# Tuning a minibinder against a single-strand DNA-binding protein

The target, a single-strand DNA-binding protein from Nocardiopsis: MHTSTAAAGIAERPGHRNEVVLEGRVTAEPSVRELPSGDRLVTWRVTVARPGGERDAGRQTDSITCVSFRADIQDATRGWRIGDLVHVTGALRRRYRRSRGFAGGVVEVEASAVRVLGGPSGHRPPEPGGEGASPPGRP

The starting minibinder, 79 residues long: GYALIKVNLKKQTVEMDADDDVDKKVVKKFVKEMNKVVKEKGWDLNDPDDIDDLEKILSKRLDKYEDDFPEVDMYLINN

Co-folded model of the target and the binder:
């Protein structure tokens, strides 16, 4: 019996490891900052529910900021909307940020791969009885 | 104004990319100051301890530039 799992061997590398996988809903839409150099920084937020068997205070979620310097990630996140269910693979990165009232390190997920898993299933505009994806039927 | 500081690990330099409303002469002065510090300290910017030291010095210098760069992010790049 042999199972070829070359990808598993990569995941089992000795030494330093920093891998993050998030699945959750977009709660801040991708925002792109483009600088005169042509460089782009995209930032968004994914909110992830904590495991469900245990409900402290009714709901427990973590809002996680994701960033990328890469144009392909910017392209892949274009059009993401609040409530979209998404998958993000990346690494935790600590970086320096300075703004009014804050200066110091922040920890974010630097994304290396992203995709949409589905639209906001609970976010769909309600339409009684119809599978009508039609916009408001007016005029 | 917003400024993005890029610590270039391959070139071993500090770079800054700032919005158009930031005075370019100030950008050049700050970048020159920081690169002089990197050279004087003999840092290896691939060394995380040296990056920590760079952050501390950079944060202190940014206090003097608060009006010029009220909003700053710093990232490591490898180009």

The target site lies mostly on strands. It mixes greasy and aromatic residues (L35, L41, F69, Y96) with arginines (R33, R94, R95, R97, R98) and the acids D39 and E108.

All structures and outcomes here are computed predictions, untested by experiment. Each design mutates the best one so far, the incumbent, and its mutations carry forward only if it takes over.

## 1. Position 47

Binder loop residue D47 has no stable target contact. Might D to N at position 47 be expected to weaken binding?

No; binding should be similar, and the incumbent stays. Asparagine also finds no lasting partner, so this charge seems unimportant.

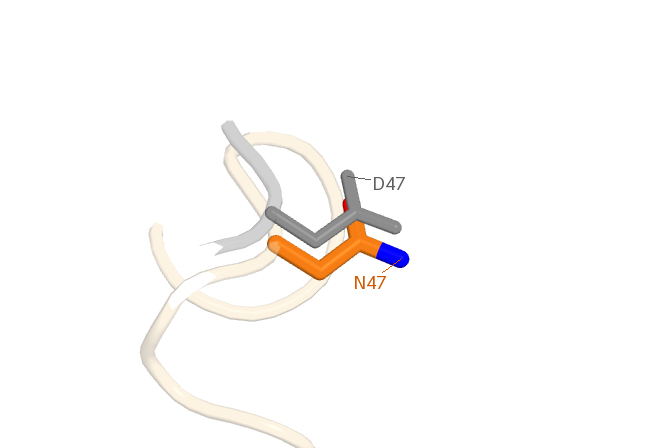
D to N at position 47, old side chain gray and new orange, with no target residue (blue in other close-ups) near enough to draw. Only one of the repeated predictions is pictured each time, with dashes for its possible hydrogen bonds; the text counts only contacts that most of the models share.

## 2. Positions 17 and 58

On binder strand 2, D17 touches target L35 and hydrogen-bonds to S37, close to the like-charged D39. On binder helix 2, L58 rests against target Y96. What is the verdict on D to L at position 17 with L to E at position 58: tighter, looser or the same?

Far looser, by prediction. No reliable binding pose emerges. Putting a charge against Y96 may be costly, but either mutation could be responsible.

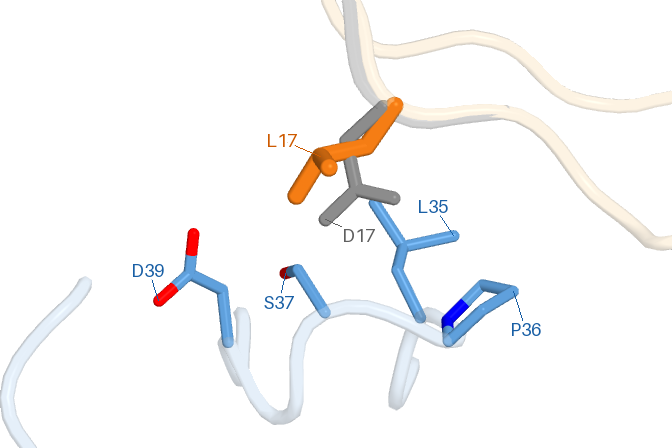
D to L at position 17, overlaid on the earlier pose, with target L35, P36, S37 and D39.

## 3. Positions 70 and 73

Binder loop residue P70 grazes target R98, S99 and R100, while D73, on strand 3, forms salt bridges with target R95 and R97. Is P to Q at position 70 with D to Y at position 73 better, worse or the same as the incumbent?

Far worse in the prediction, with no dependable pose. Tyrosine cannot make those bridges, though losing proline may also unsettle the loop.

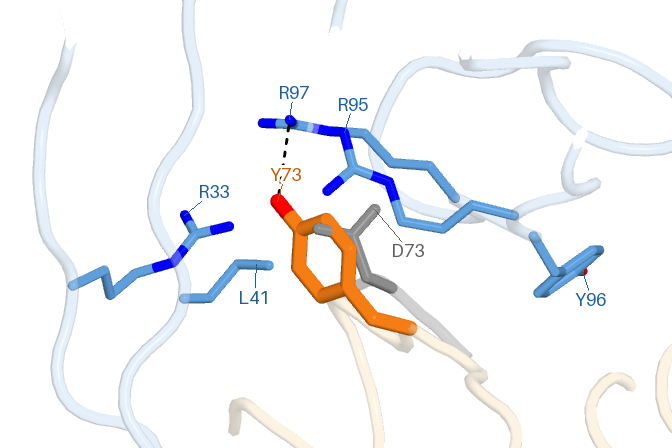
D to Y at position 73, with target R33, R95 and R97.

## 4. Positions 17 and 76

Binder D17 meets target L35 and S37 near D39; binder L76, on strand 3, has no regular partner. Does D to A at position 17 with L to I at position 76 bind more tightly or more loosely?

More tightly, as modelled, making this the incumbent. A17 touches target P36 and S37, and binder Y2 also reaches P36. Relieving repulsion from D39 without adding bulk may help, although the mutations are not tested separately.

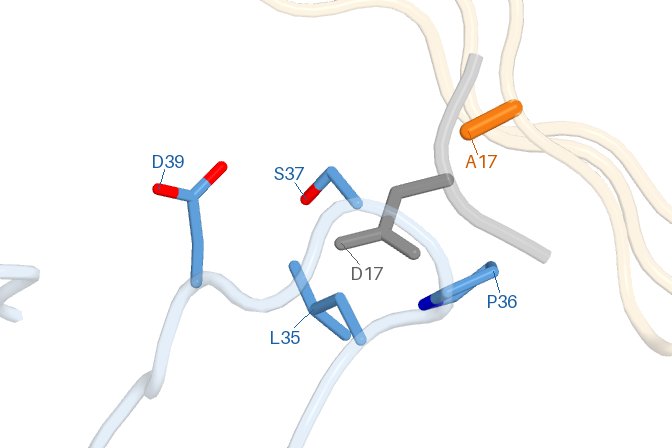
D to A at position 17, with target L35, P36, S37 and D39.

## 5. Positions 59 and 72

Binder S59, on helix 2, hydrogen-bonds to target Y96 and R98. On strand 3, binder V72 pairs backbones with R98. Is S to D at position 59 with V to F at position 72 expected to enhance or reduce affinity?

It is expected to reduce it greatly, and the binder's placement becomes uncertain. One possibility is that bulky phenylalanine disturbs the strand pairing.

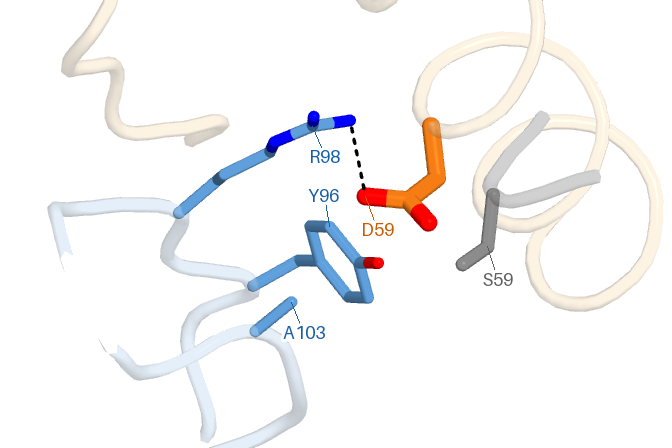
S to D at position 59, with target Y96, R98 and A103.

## 6. Position 62

Binder L62, on helix 2, leans on target R98. Could L to F at position 62 give a tighter hold?

No, the predicted hold is far looser, without a convincing pose. This lone mutation suggests that a rigid ring fits poorly in leucine's space.

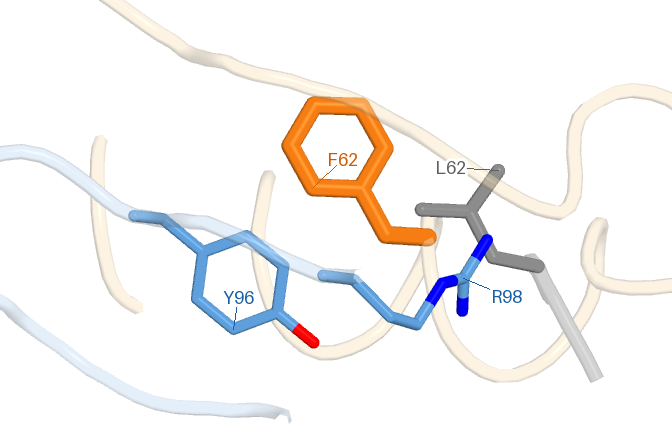
L to F at position 62, with target Y96 and R98.

## 7. Positions 58 and 75

Binder L58 contacts target Y96, and Y75, on strand 3, lies against target F69 and R95. Might L to G at position 58 with Y to G at position 75 bind more poorly?

Yes, much poorer binding is expected, and no trustworthy pose remains. Glycine removes both side chains' packing and may destabilize the helix and strand.

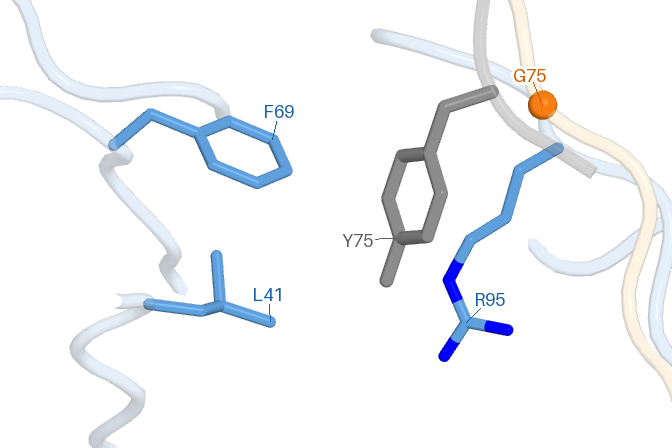
Y to G at position 75, overlaid on the earlier pose, with target L41, F69 and R95.

## 8. Positions 5 and 59

Binder I5, on strand 1, lacks lasting target contacts, while S59 bonds to target Y96 and R98. Tighter, looser or the same for I to M at position 5 with S to D at position 59?

Tighter, by prediction, and both mutations carry forward. M5 stays out of the interface. D59 keeps serine's contacts and adds a salt bridge to target R98, a plausible source of the gain. Binder L4 and K6 also gain packing, while Y2 and A17 leave target P36. In hindsight, F72 looks the likelier culprit in design 5.

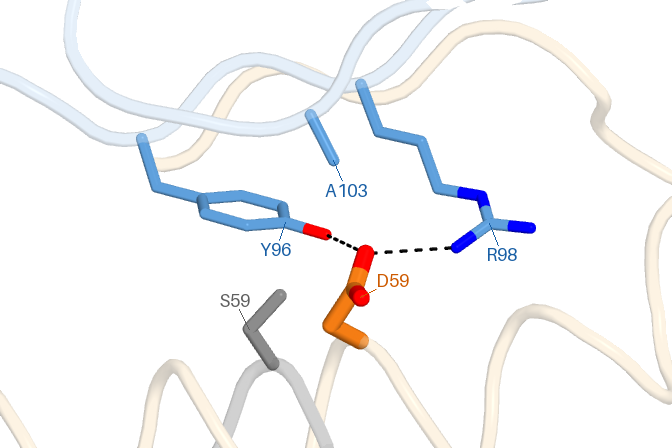
S to D at position 59, with target Y96, R98 and A103.

## 9. Positions 74 and 77

On binder strand 3, M74 touches target Y96 and pairs with its backbone, while I77 meets target F69 and E110. Is M to S at position 74 with I to P at position 77 better, worse or the same?

Worse, as computed. S74 retains its contacts, but P77 loses its partners and binder Y75 leaves target V67. Proline, lacking a backbone hydrogen-bond donor, may distort the strand.

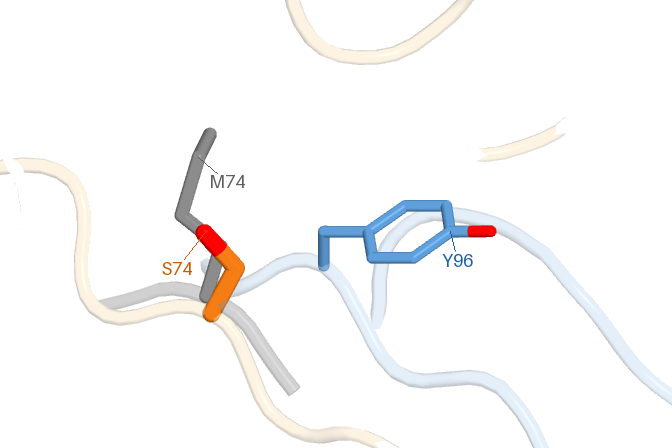
M to S at position 74, with target Y96.

## 10. Positions 55 and 75

Binder E55, on helix 2, salt-bridges target R94 and touches Y96. Binder Y75 nestles among target L41, V67, F69 and R95, hydrogen-bonding to R95 and E108. Does E to Q at position 55 with Y to S at position 75 bind more tightly or more loosely?

Much more loosely, the prediction says. Q55 keeps only Y96, S75 keeps only F69, and the binder shifts. Losing the bridge and the ring could both matter.

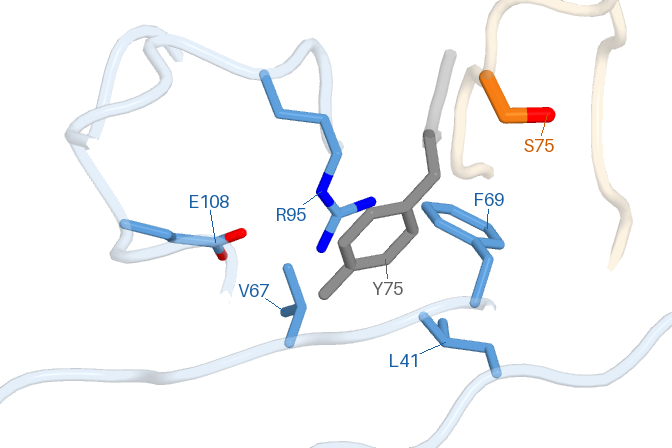
Y to S at position 75, with target L41, V67, F69, R95 and E108.

## 11. Position 46

Binder loop residue N46 makes no consistent target contact. Should N to D at position 46 enhance or reduce affinity?

It is expected to enhance it, and this becomes the incumbent. D46 has no consistent partner either, so contacts do not explain the gain.

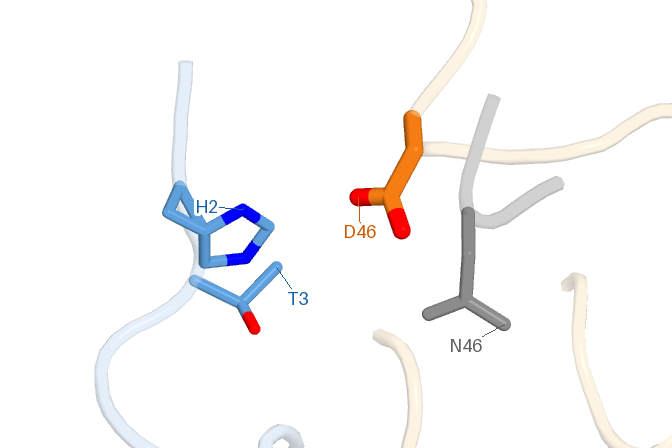
N to D at position 46, with the old binder overlaid on the new pose beside target H2 and T3.

## 12. Position 15

Binder E15, on strand 2, touches target L35 and P36 and hydrogen-bonds to S37, near D39. Could E to D at position 15 tighten the hold?

No, the modelled hold stays similar, so E15 remains. The shorter acid loses P36 but preserves the hydrogen bonds and charge, which probably explains the tie.

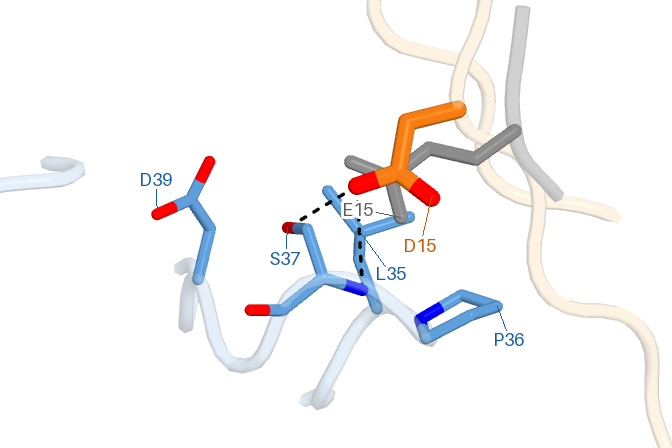
E to D at position 15, with target L35, P36, S37 and D39.

## 13. Positions 2 and 75

Binder Y2, on strand 1, rests on target R33; binder Y75 engages target L41, F69, R95 and E108. Is Y to F at position 2 with Y to R at position 75 better, worse or the same?

Worse, by prediction. F2 keeps R33. R75 salt-bridges target E108 but abandons L41 and F69 and puts positive charge beside R95, likely a poor trade.

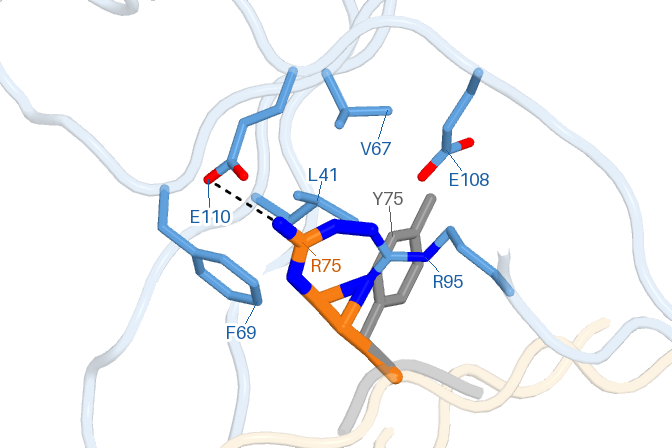
Y to R at position 75, with target L41, F69, R95 and E108.

## 14. Positions 55 and 71

Binder E55 bridges to target R94 and touches Y96; binder E71, on strand 3, meets target S99. Does E to L at position 55 with E to D at position 71 bind more tightly or more loosely?

More loosely, as modelled. Both positions keep their packing, leaving the lost R94 salt bridge as the likeliest cause.

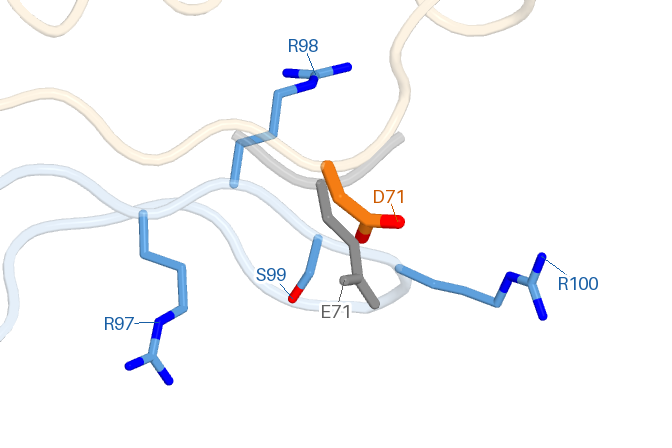
E to D at position 71, with target R97, R98, S99 and R100.

## 15. Positions 4 and 75

Binder L4, on strand 1, touches target R33, L35 and L41, while Y75 still engages target L41, F69, R95 and E108. Should L to V at position 4 with Y to E at position 75 enhance or reduce affinity?

A large reduction is expected. V4 trades L35 for F69, and E75 retains only F69. Losing tyrosine's packing and hydrogen bonds probably hurts, though valine may contribute.

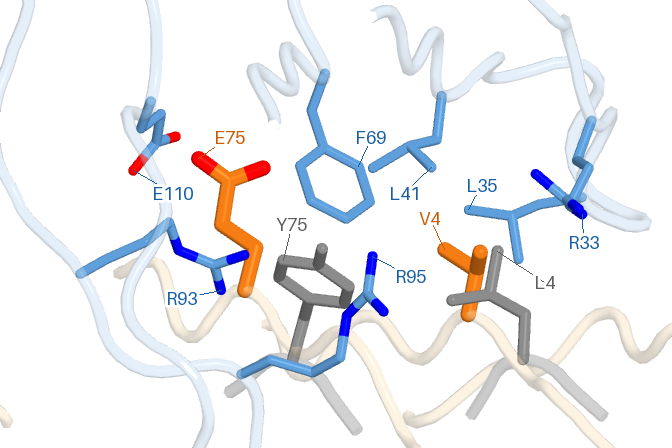
Y to E at position 75 and L to V at position 4, with target R33, L35, L41, F69 and R95.

## 16. Positions 2 and 6

On binder strand 1, Y2 touches target R33, while K6 meets target L35 and F69 and salt-bridges D39. Could Y to W at position 2 with K to R at position 6 give a tighter hold?

Yes, a tighter hold is predicted, and both are kept. W2 stays on R33; R6 preserves lysine's contacts and adds packing against D39. Target R33 switches its salt bridge from binder D19 to D73, and binder E15 no longer sits near target D39, though binder E66 loses its bridge to R98. The broader side chains may fit better, but neither earns sole credit.

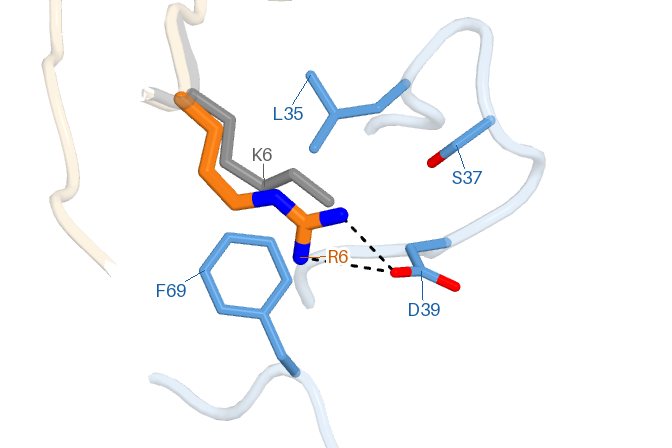
K to R at position 6, with target L35, S37, D39 and F69.

## What this target wants

Design 16 is the overall best, predicted to bind far better than the start: GWALMRVNLKKQTVEMAADDDVDKKVVKKFVKEMNKVVKEKGWDLDDPDDIDDLEKILDKRLDKYEDDFPEVDMYIINN

It carries W2, M5, R6, A17, D46, D59 and I76.

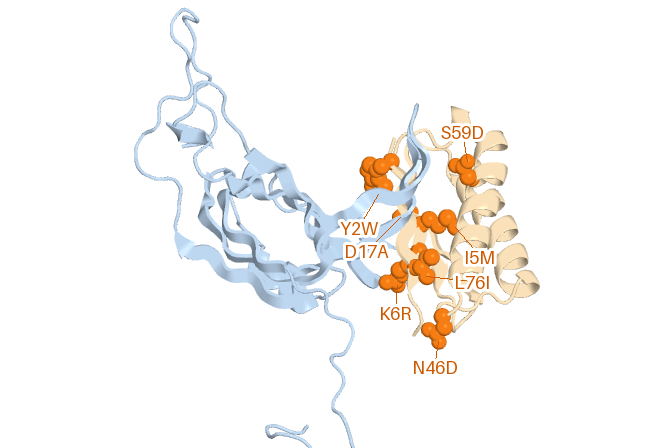
The final complex, target pale blue and binder pale orange, with mutated side chains as orange spheres.

The predictions favor a binder strand whose V72 and M74 pair backbones with target R98 and Y96, with binder leucines 58 and 62 covering Y96. They favor acids facing the target's arginines: binder E55 for R94, D59 and D63 for R98, and D73 for R33, R95 and R97. Binder Y75 supplies both aromatic packing and hydrogen bonds; every design replacing it fares worse, though each carries a second mutation.

Along target R33 to D39, the favored binder offers an aromatic at position 2, leucine at 4, a positive charge at 6, a hydrogen-bonding acid at 15 and a small neutral residue at 17. D46 is favored for reasons the contacts leave open.

The clearest thing to avoid is phenylalanine at binder position 62. Paired mutations also caution against bulk at 72, proline at 77, glycine or an acid at 58, and removing the acids at 55 and 73.